# A Nanobody Against a Bacterial Nucleotidyltransferase Domain: Greasy Grooves and Scattered Charges

How does a small binder hold a surface that is part oily and part charged? The site here, on a polymerase beta nucleotidyltransferase domain-containing protein from bacteria, poses that problem. Leu9, Leu25, Leu30, Val86 and Ile88 offer nonpolar surface, but Lys6, Glu7, Glu17, Glu33, Lys90 and Lys91 surround it with charges of both signs. His10 is aromatic and polar at once. A binder has to bury the greasy parts without leaving the charges unanswered.

All structures and outcomes here are computed by a structure prediction model; none has been measured at the bench.

Target sequence: MPPGIKERLHLLTPLFEEGVLLVYLFGSLLKSEISRDVDLAVLPAKEDLGSLREKVYEALDTLRIDLVNLKTASPLLRFEVIKTGVLIYKKDEGIENDFELNTIKEYRDTIHLRKMQAKMLEERINRWS

The binder is a nanobody, a single antibody domain that makes contact mostly through three loops, CDR1 to CDR3. Residues are numbered sequentially along each chain, not by an antibody scheme.

Starting nanobody: QVQLVESGGGLVQPGRSLRLSCAASGYSISNKALAWYRQAPGKQRELVASIFVGGFTNYADSVKGRFTISRDNGKNTVYLQMNSLKPEDTAVYYCNVGGPRYWGQGTQVTVSS

Backbone model:
């Protein structure tokens, strides 16, 4: 029986060594051995992932892979990834620390906006009751 | 120049333990996924265990609960602790660093009464 996606993730390491700073595994595959989807969150050195998505599809022989670009992800999604994910690649220790500290700061800096937006939505819903 | 040298194999009786080591040189393992594979005569090479930078591990079903992969980044070394060995574990064991690129030469493990 061919190995599952979890067992093959280590084969991706050479793809990350050029142009990638961090990779987290997150989402359903982390919690379940029978998940159909692999969720990888990638911090690229440049603005985009380049050809990384196609290379990952080829290496794992599947299209059921979701790659999230952490440079363009929302503050909430970045926070969710560091909170719930598992690091599977890092270029060096300083990059991980800087990314996680900046992610926490950005999440806190935007918390008041999210609370205000939730309160405004709740008030609109209550008008219809 | 990258070298991976496995050690710790040998002939043991069923139920005993062995600890395999793989020392890397010319190449740092600290930010790499690490794996052990094995190949029995006439069979395909198969994944035994893998470990990632953040500590996430995977094991083949046939070794879960008996084998433990670990790493010591300071010694640039990956380990496989093999407990409760069975004749079915007889194979050449290979360490792997950095995905498919770097392989050791292998160490023989023979489990026989």
């Amino acid at each position: 029986m061919p190995p599952g996606i979890k067992e093959r993730l280590h084969l991706l390491t050479p793809l990350f060594e050029e142009g990638v700073l961090l990779v987290y595994l997150f989402g359903s595959l982390l919690k379940s051995e029978i998940s159909r989807d692999v969720d990888l969150a990638v911090l690229p050195a440049k603005e985009d992932l380049g050809s990384l998505r196609e290379k990952v599809y080829e290496a794992l022989d599947t299209l059921r892979i979701d790659l999230v670009n952490l440079k363009t992800a929302s503050p909430l999604l970045r926070f969710e990834v560091i909170k719930t994910g598992v690091l599977i690649y890092k270029k060096d220790e300083g990059i991980e620390n800087d990314f996680e500290l900046n992610t926490i700061k950005e999440y806190r800096d935007t918390i008041h906006l999210r609370k205000m937006q939730a309160k405004m939505l709740e008030e609109r819903i209550n008008r219809w009751s | 120049q990258v070298q991976l040298v496995e050690s710790g194999g040998g002939l043991v009786q069923p139920g005993r333990s062995l600890r395999l080591s793989c020392a890397a040189s010319g190449y740092s393992i600290s930010n790499k996924a690490l794996a052990w594979y094995r190949q029995a005569p006439g069979k395909q090479r198969e994944l035994v265990a893998s470990i990632f930078v953040g500590g996430f591990t995977n094991y083949a079903d046939s070794v879960k609960g008996r084998f433990t992969i670990s790493r010591d980044n300071g010694k640039n070394t990956v380990y496989l602790q093999m407990n409760s060995l069975k004749p079915e574990d007889t194979a050449v064991y290979y360490c792997n660093v950095g995905g498919p690129r770097y392989w050791g030469q292998g160490t023989q493990v023979t489990v026989s009464s």

In the starting model, CDR2 covers much of the nonpolar surface. The binder's Phe52 lies against Leu9, His10 and Ile88 of the target, and its Phe56 against Lys6, Leu25 and Leu30. Charge pairs flank this core: binder Lys32 with target Glu17, and binder Lys64 with target Glu33. Each candidate below changes the best design so far, called the template.

1. Following N31Q in CDR1, the target is predicted to be bound worse than by the template. In the template, the binder's Asn31 rests on target Lys90, and its side chain hydrogen-bonds to the backbone of Lys91. With glutamine the model settles on no trustworthy arrangement, so the new contacts can't be read. Glutamine has the same amide on a longer chain, and that extra length may not suit this spot. The starting design remains the template.

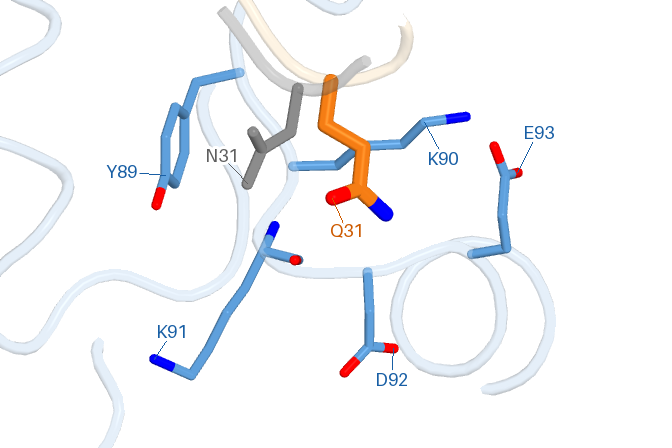
N31Q in CDR1, with the old side chain in gray, the new one in orange, and target residues including Lys90 and Lys91 in blue. Here and below, any dashes link polar atoms that lie close in one sampled model; the description keeps to bonds found in a majority of the models.

2. With R101F in CDR3, the overall complex seems more loosely bound, according to the prediction. The binder's Arg101 makes only slight contact with target Glu17, and the phenylalanine version gives no reliable pose to compare. One plausible reason is charge: arginine is positive and suits a nearby glutamate, while phenylalanine has no charge to offer. The template is unchanged.

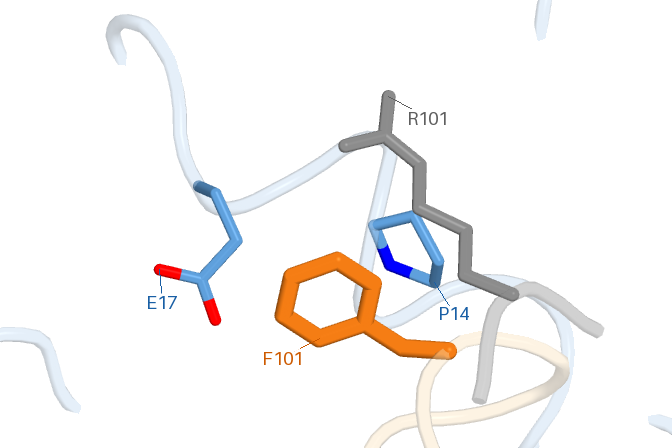
R101F in CDR3, shown near target residues Pro14 and Glu17.

3. Predicted binding with F52Y + N58V, both in CDR2, improves, and the pair becomes the new template. Tyr52 still packs against target Leu9 and Ile88, and its side chain now hydrogen-bonds to the backbone of His10. At position 58, asparagine's side-chain hydrogen bond to the backbone of Lys6 disappears, while valine packs against Lys6 and Glu7. The binder's Ala33 also loses its contact with His10. Tyrosine may help by staying aromatic while adding a polar group, but the mutations come together, so neither can be credited alone.

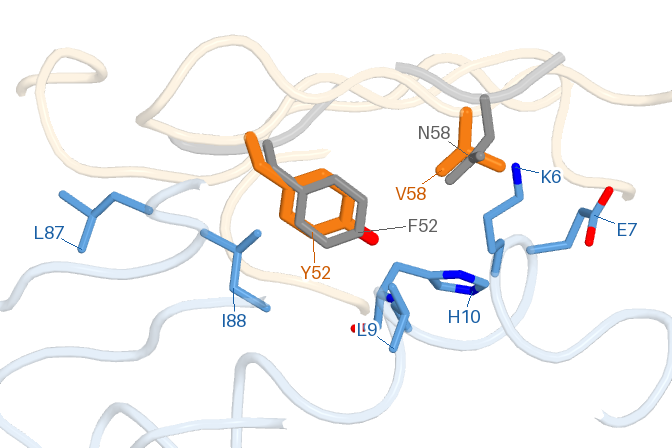
F52Y + N58V in CDR2, with target residues including Lys6, Glu7, Leu9, His10 and Ile88.

4. Following G98R in CDR3, the target is predicted to be bound far worse than by the template. The binder's Gly98 lies at the edge of contact with target Thr13 and Glu17. Arginine's charge is opposite to that of Glu17, yet no dependable pose emerges. Its bulk, where glycine has no side chain at all, is a likely problem. The template stays with glycine.

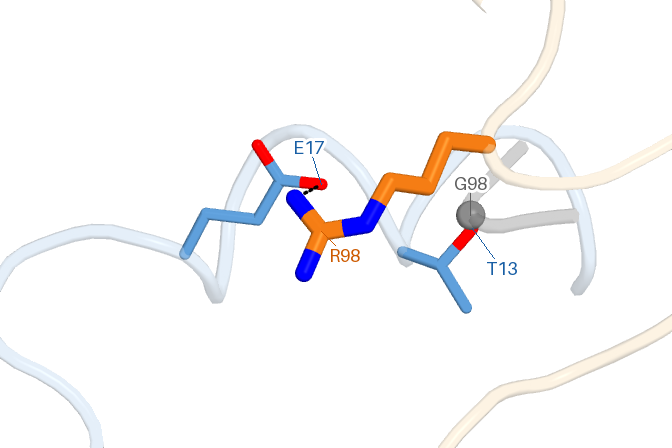
G98R in CDR3, with target residues Thr13 and Glu17.

5. With G54A in CDR2, the overall complex seems about as tightly bound in the model. The binder's Gly54 shares a backbone-to-backbone hydrogen bond with target Leu87. In the alanine version that bond is no longer seen, but Ala54 packs against Leu87, and the neighboring Val53 picks up a contact with Tyr89. The small nonpolar methyl group may offset the lost bond. With no clear gain, the template keeps Gly54.

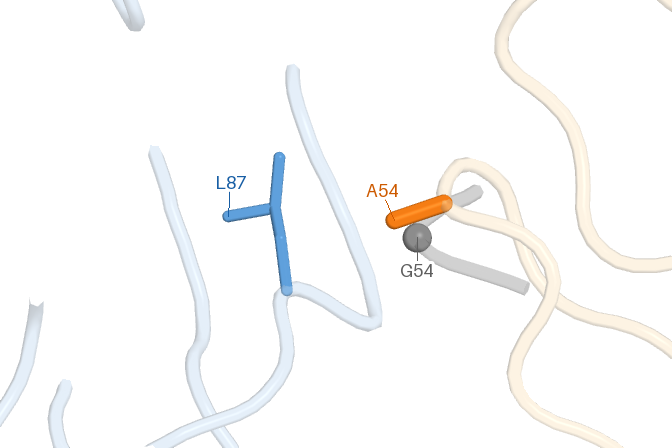
G54A in CDR2, beside target residue Leu87.

6. Predicted binding with V53P in CDR2 improves by a large margin, and proline enters the template. The binder's Val53 touches target Lys90; Pro53 touches both Ile88 and Lys90. Elsewhere, the binder's Tyr27 gains a hydrogen bond to Glu17, Ala33 and Ala35 both reach His10, and Asp61 no longer sits close to the like-charged Glu7. Proline is nonpolar and unusually rigid, so it may hold the loop in a favorable shape, though the contacts alone can't prove that.

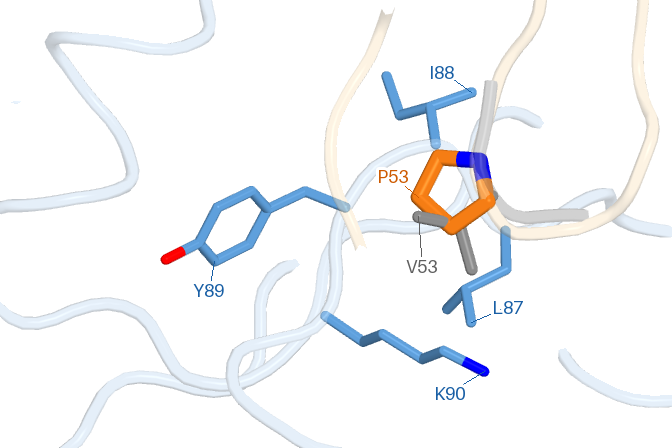
V53P in CDR2, with target residues Leu87, Ile88, Tyr89 and Lys90.

7. Following Y27S + N31D in CDR1, the target is predicted to be bound worse than by the template. Ser27 has no lasting contact with the target, so Tyr27's hydrogen bond to Glu17 is gone. Asp31 still packs on Lys90 but loses the backbone-to-backbone hydrogen bond that Asn31 makes there. The binder's Ala33 and Ala35 also come away from His10, and Asp61 again nears Glu7. Serine is much smaller than tyrosine, which may explain the lost reach, but the two mutations can't be separated. The template is retained.

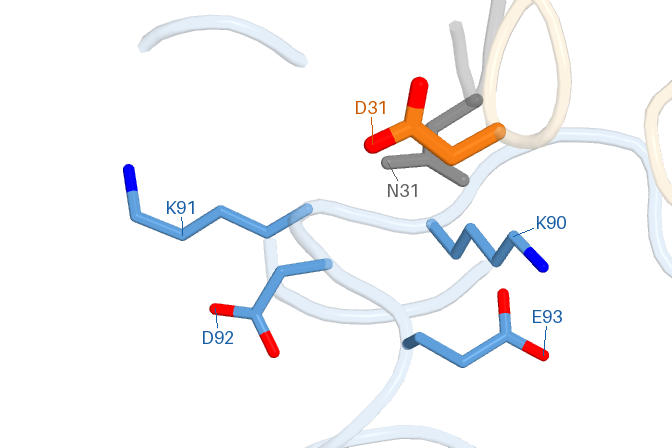
The N31D part of the CDR1 pair, with target residues Lys90, Lys91, Asp92 and Glu93.

8. With F56Y in CDR2, the overall complex seems just about as tightly bound, as modelled. The binder's Phe56 packs against Lys6, Leu25, Leu30 and Val86 of the target. Tyr56 keeps only the Leu25 and Val86 contacts, while the framework residue Leu47 gains one with His10. Keeping an aromatic ring probably preserves most of what matters here. Phenylalanine stays in the template.

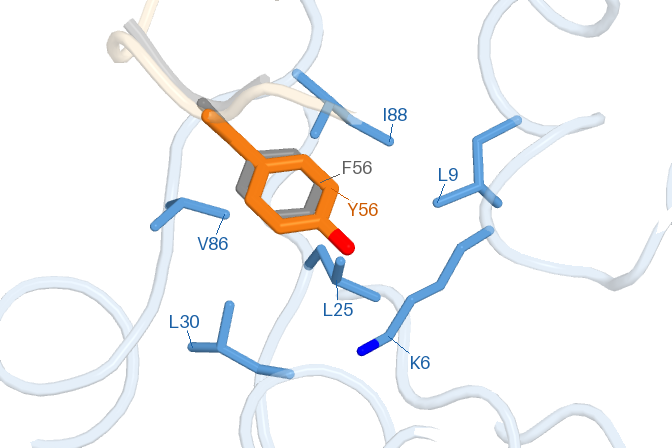
F56Y in CDR2, with target residues including Lys6, Leu25, Leu30 and Val86.

9. Predicted binding with Y59D, at the end of CDR2, holds at about the template's level. The binder's Tyr59 only grazes target Glu7, and Asp59 has no steady contact with the target. A residue this peripheral seems to have little to lose, even when an aromatic side chain becomes a negative charge. The template is not changed.

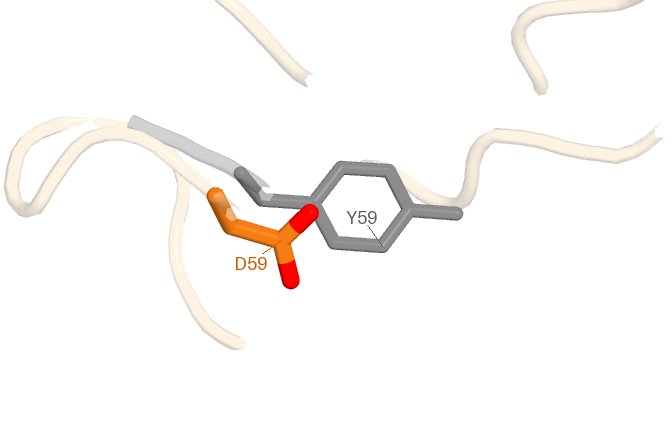
Y59D at the end of CDR2, where no target residue is close enough to be drawn.

10. Following Y52E + F56L in CDR2, the target is predicted to be bound far worse than by the template. In the template, Tyr52 packs on Leu9, His10 and Ile88 and bonds to the His10 backbone, while Phe56 fills the area around Leu25, Leu30 and Val86. The changed pair yields no pose worth reading. Glutamate puts a negative charge against a largely nonpolar patch, a likely cost, but the share due to leucine is unknown. Both original residues stay.

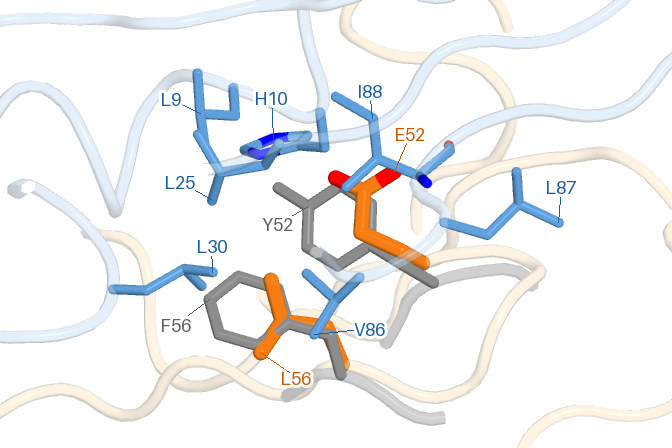
Y52E + F56L laid onto the earlier design's pose, with target residues including Leu9, His10, Leu25, Val86 and Ile88.

11. With Y52W + V58Y in CDR2, the overall complex seems far more loosely bound, by the model's estimate. Trp52 keeps the packing on Leu9, His10 and Ile88 but loses the hydrogen bond to the His10 backbone. Tyr58 keeps its neighbors and adds a hydrogen bond to Glu7. Binder Lys32 also regains its salt bridge with Glu17, and Phe56 reaches Leu9. Against that, Tyr27 loses Glu17, and Ala33 and Ala35 lose His10. Both new side chains are larger, so crowding is possible, but the blame can't be divided. The template stands.

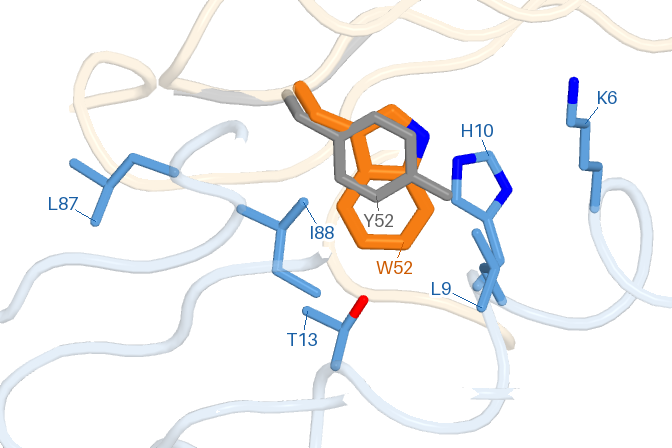
The Y52W part of the CDR2 pair, with target residues including Leu9, His10 and Ile88.

12. Predicted binding with F56V in CDR2 worsens. Of Phe56's four target contacts, Val56 keeps only Val86, giving up Lys6, Leu25 and Leu30. Leu47 gains His10, but Ala35 loses it, and the Lys64 salt bridge with Glu33 breaks. Valine is probably too small to cover this nonpolar surface. Phenylalanine remains in the template.

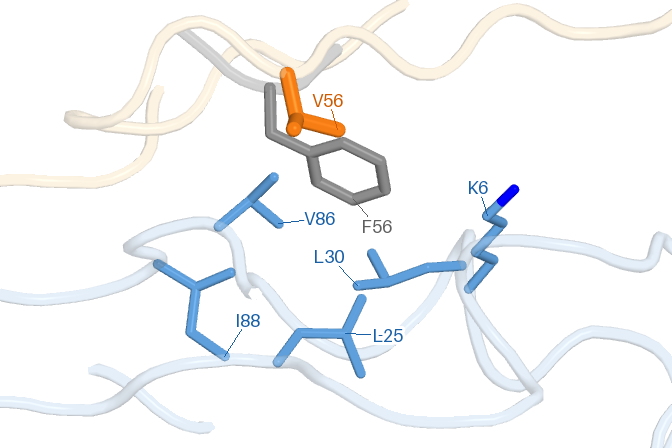
F56V in CDR2, with target residues including Lys6, Leu25, Leu30 and Val86.

13. Following P53T in CDR2, the target is predicted to be bound far worse than by the template. Thr53 contacts Tyr89 and Lys90 but no longer Ile88. The binder's Lys32 gains a salt bridge with Glu17, while Ala35 loses His10 and Arg101 loses Pro14. Threonine is more polar and more flexible than proline, which may suit this spot less well. Proline stays.

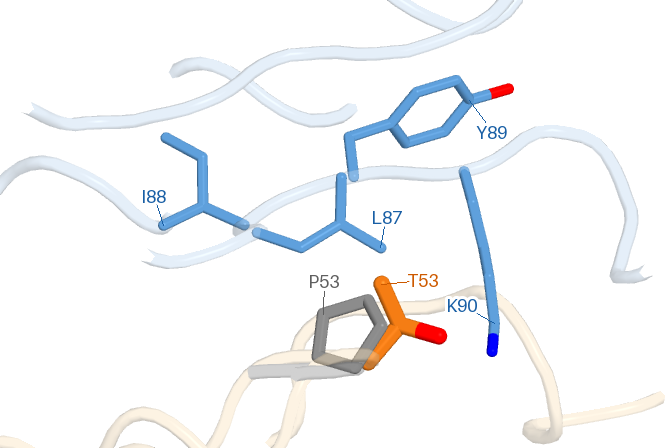
P53T in CDR2, with target residues Leu87, Ile88, Tyr89 and Lys90.

14. With A35S in CDR1, the overall complex seems more tightly bound in the prediction, and serine joins the template. Ser35 packs against His10 just as Ala35 does. The binder's Lys32 gains its salt bridge with Glu17, but other changes look unfavorable: Tyr27 loses Glu17, Ala33 loses His10, Pro53 loses Lys90, and Asp61 sits near Glu7 again. Serine is a small, polar replacement that fits beside histidine, but the contacts don't fully explain the gain.

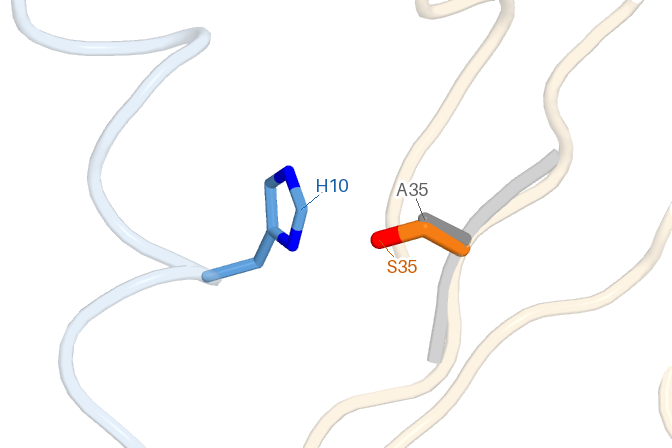
A35S in CDR1, beside target residue His10.

15. Predicted binding with G99F in CDR3 worsens by a large margin. Gly99 only skims His10, Leu11 and Pro14, whereas Phe99 packs firmly on His10 and Leu11. Leu47 and Pro53 gain contacts too, and Asp61's backbone hydrogen-bonds to Glu7. Yet Asn31 loses its backbone-to-backbone bond with Lys90, and Lys32 loses both its packing and its salt bridge with Glu17. The large ring may be displacing CDR1. Glycine is kept.

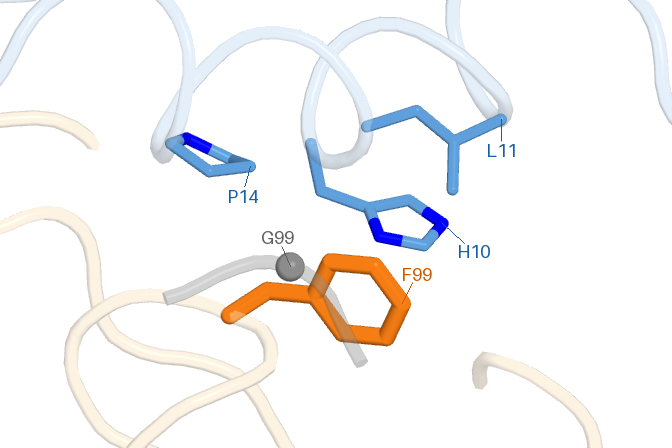
G99F in CDR3, with target residues His10, Leu11 and Pro14.

The best design overall is therefore the template with A35S, which also carries F52Y, N58V and V53P. It is predicted to bind far better than the starting nanobody.

Final nanobody: QVQLVESGGGLVQPGRSLRLSCAASGYSISNKALSWYRQAPGKQRELVASIYPGGFTVYADSVKGRFTISRDNGKNTVYLQMNSLKPEDTAVYYCNVGGPRYWGQGTQVTVSS

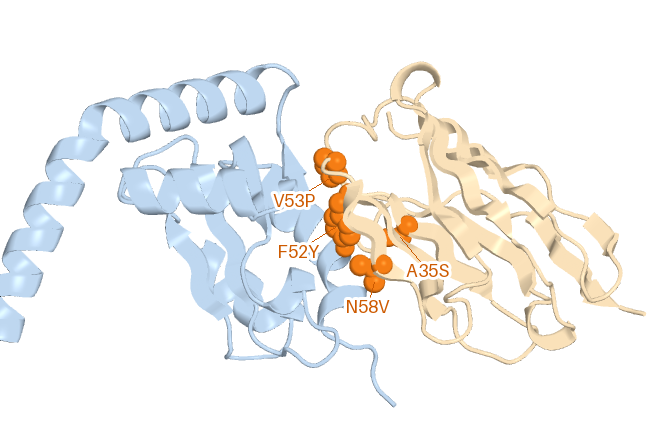
The whole final complex, with the target in pale blue, the binder in pale orange, and side chains that differ from the start as orange spheres.

What does this target want from a binder? The predictions favor a CDR2 that covers the nonpolar surface while meeting nearby polar groups. At position 52, tyrosine combines packing on Leu9 and Ile88 with a hydrogen bond to the His10 backbone; glutamate and tryptophan both fare far worse, though each was tested alongside another mutation. Position 56 wants an aromatic ring: phenylalanine and tyrosine do about equally well, valine does worse, and leucine is unresolved. Position 53 favors proline over both valine and threonine. Position 54 accepts glycine or alanine. Valine at 58 works beside Tyr52, but its own contribution is unknown.

In CDR1, asparagine at 31 is preferred to glutamine, while aspartate's effect is tangled with the loss of Tyr27. Serine at 35 is favored over alanine beside His10. In the final model, Lys32 and Lys64 answer the negative charges of Glu17 and Glu33, so both pairings look worth keeping, although neither lysine was itself varied.

In CDR3, the predictions favor leaving glycine at 98 and 99, where arginine and phenylalanine respectively do far worse, and keeping arginine rather than phenylalanine at 101. Position 59 looks like a freer place to make changes. The broader lesson is that a new contact is not automatically a gain: Phe99 adds packing of its own, yet the interface around it is predicted to suffer.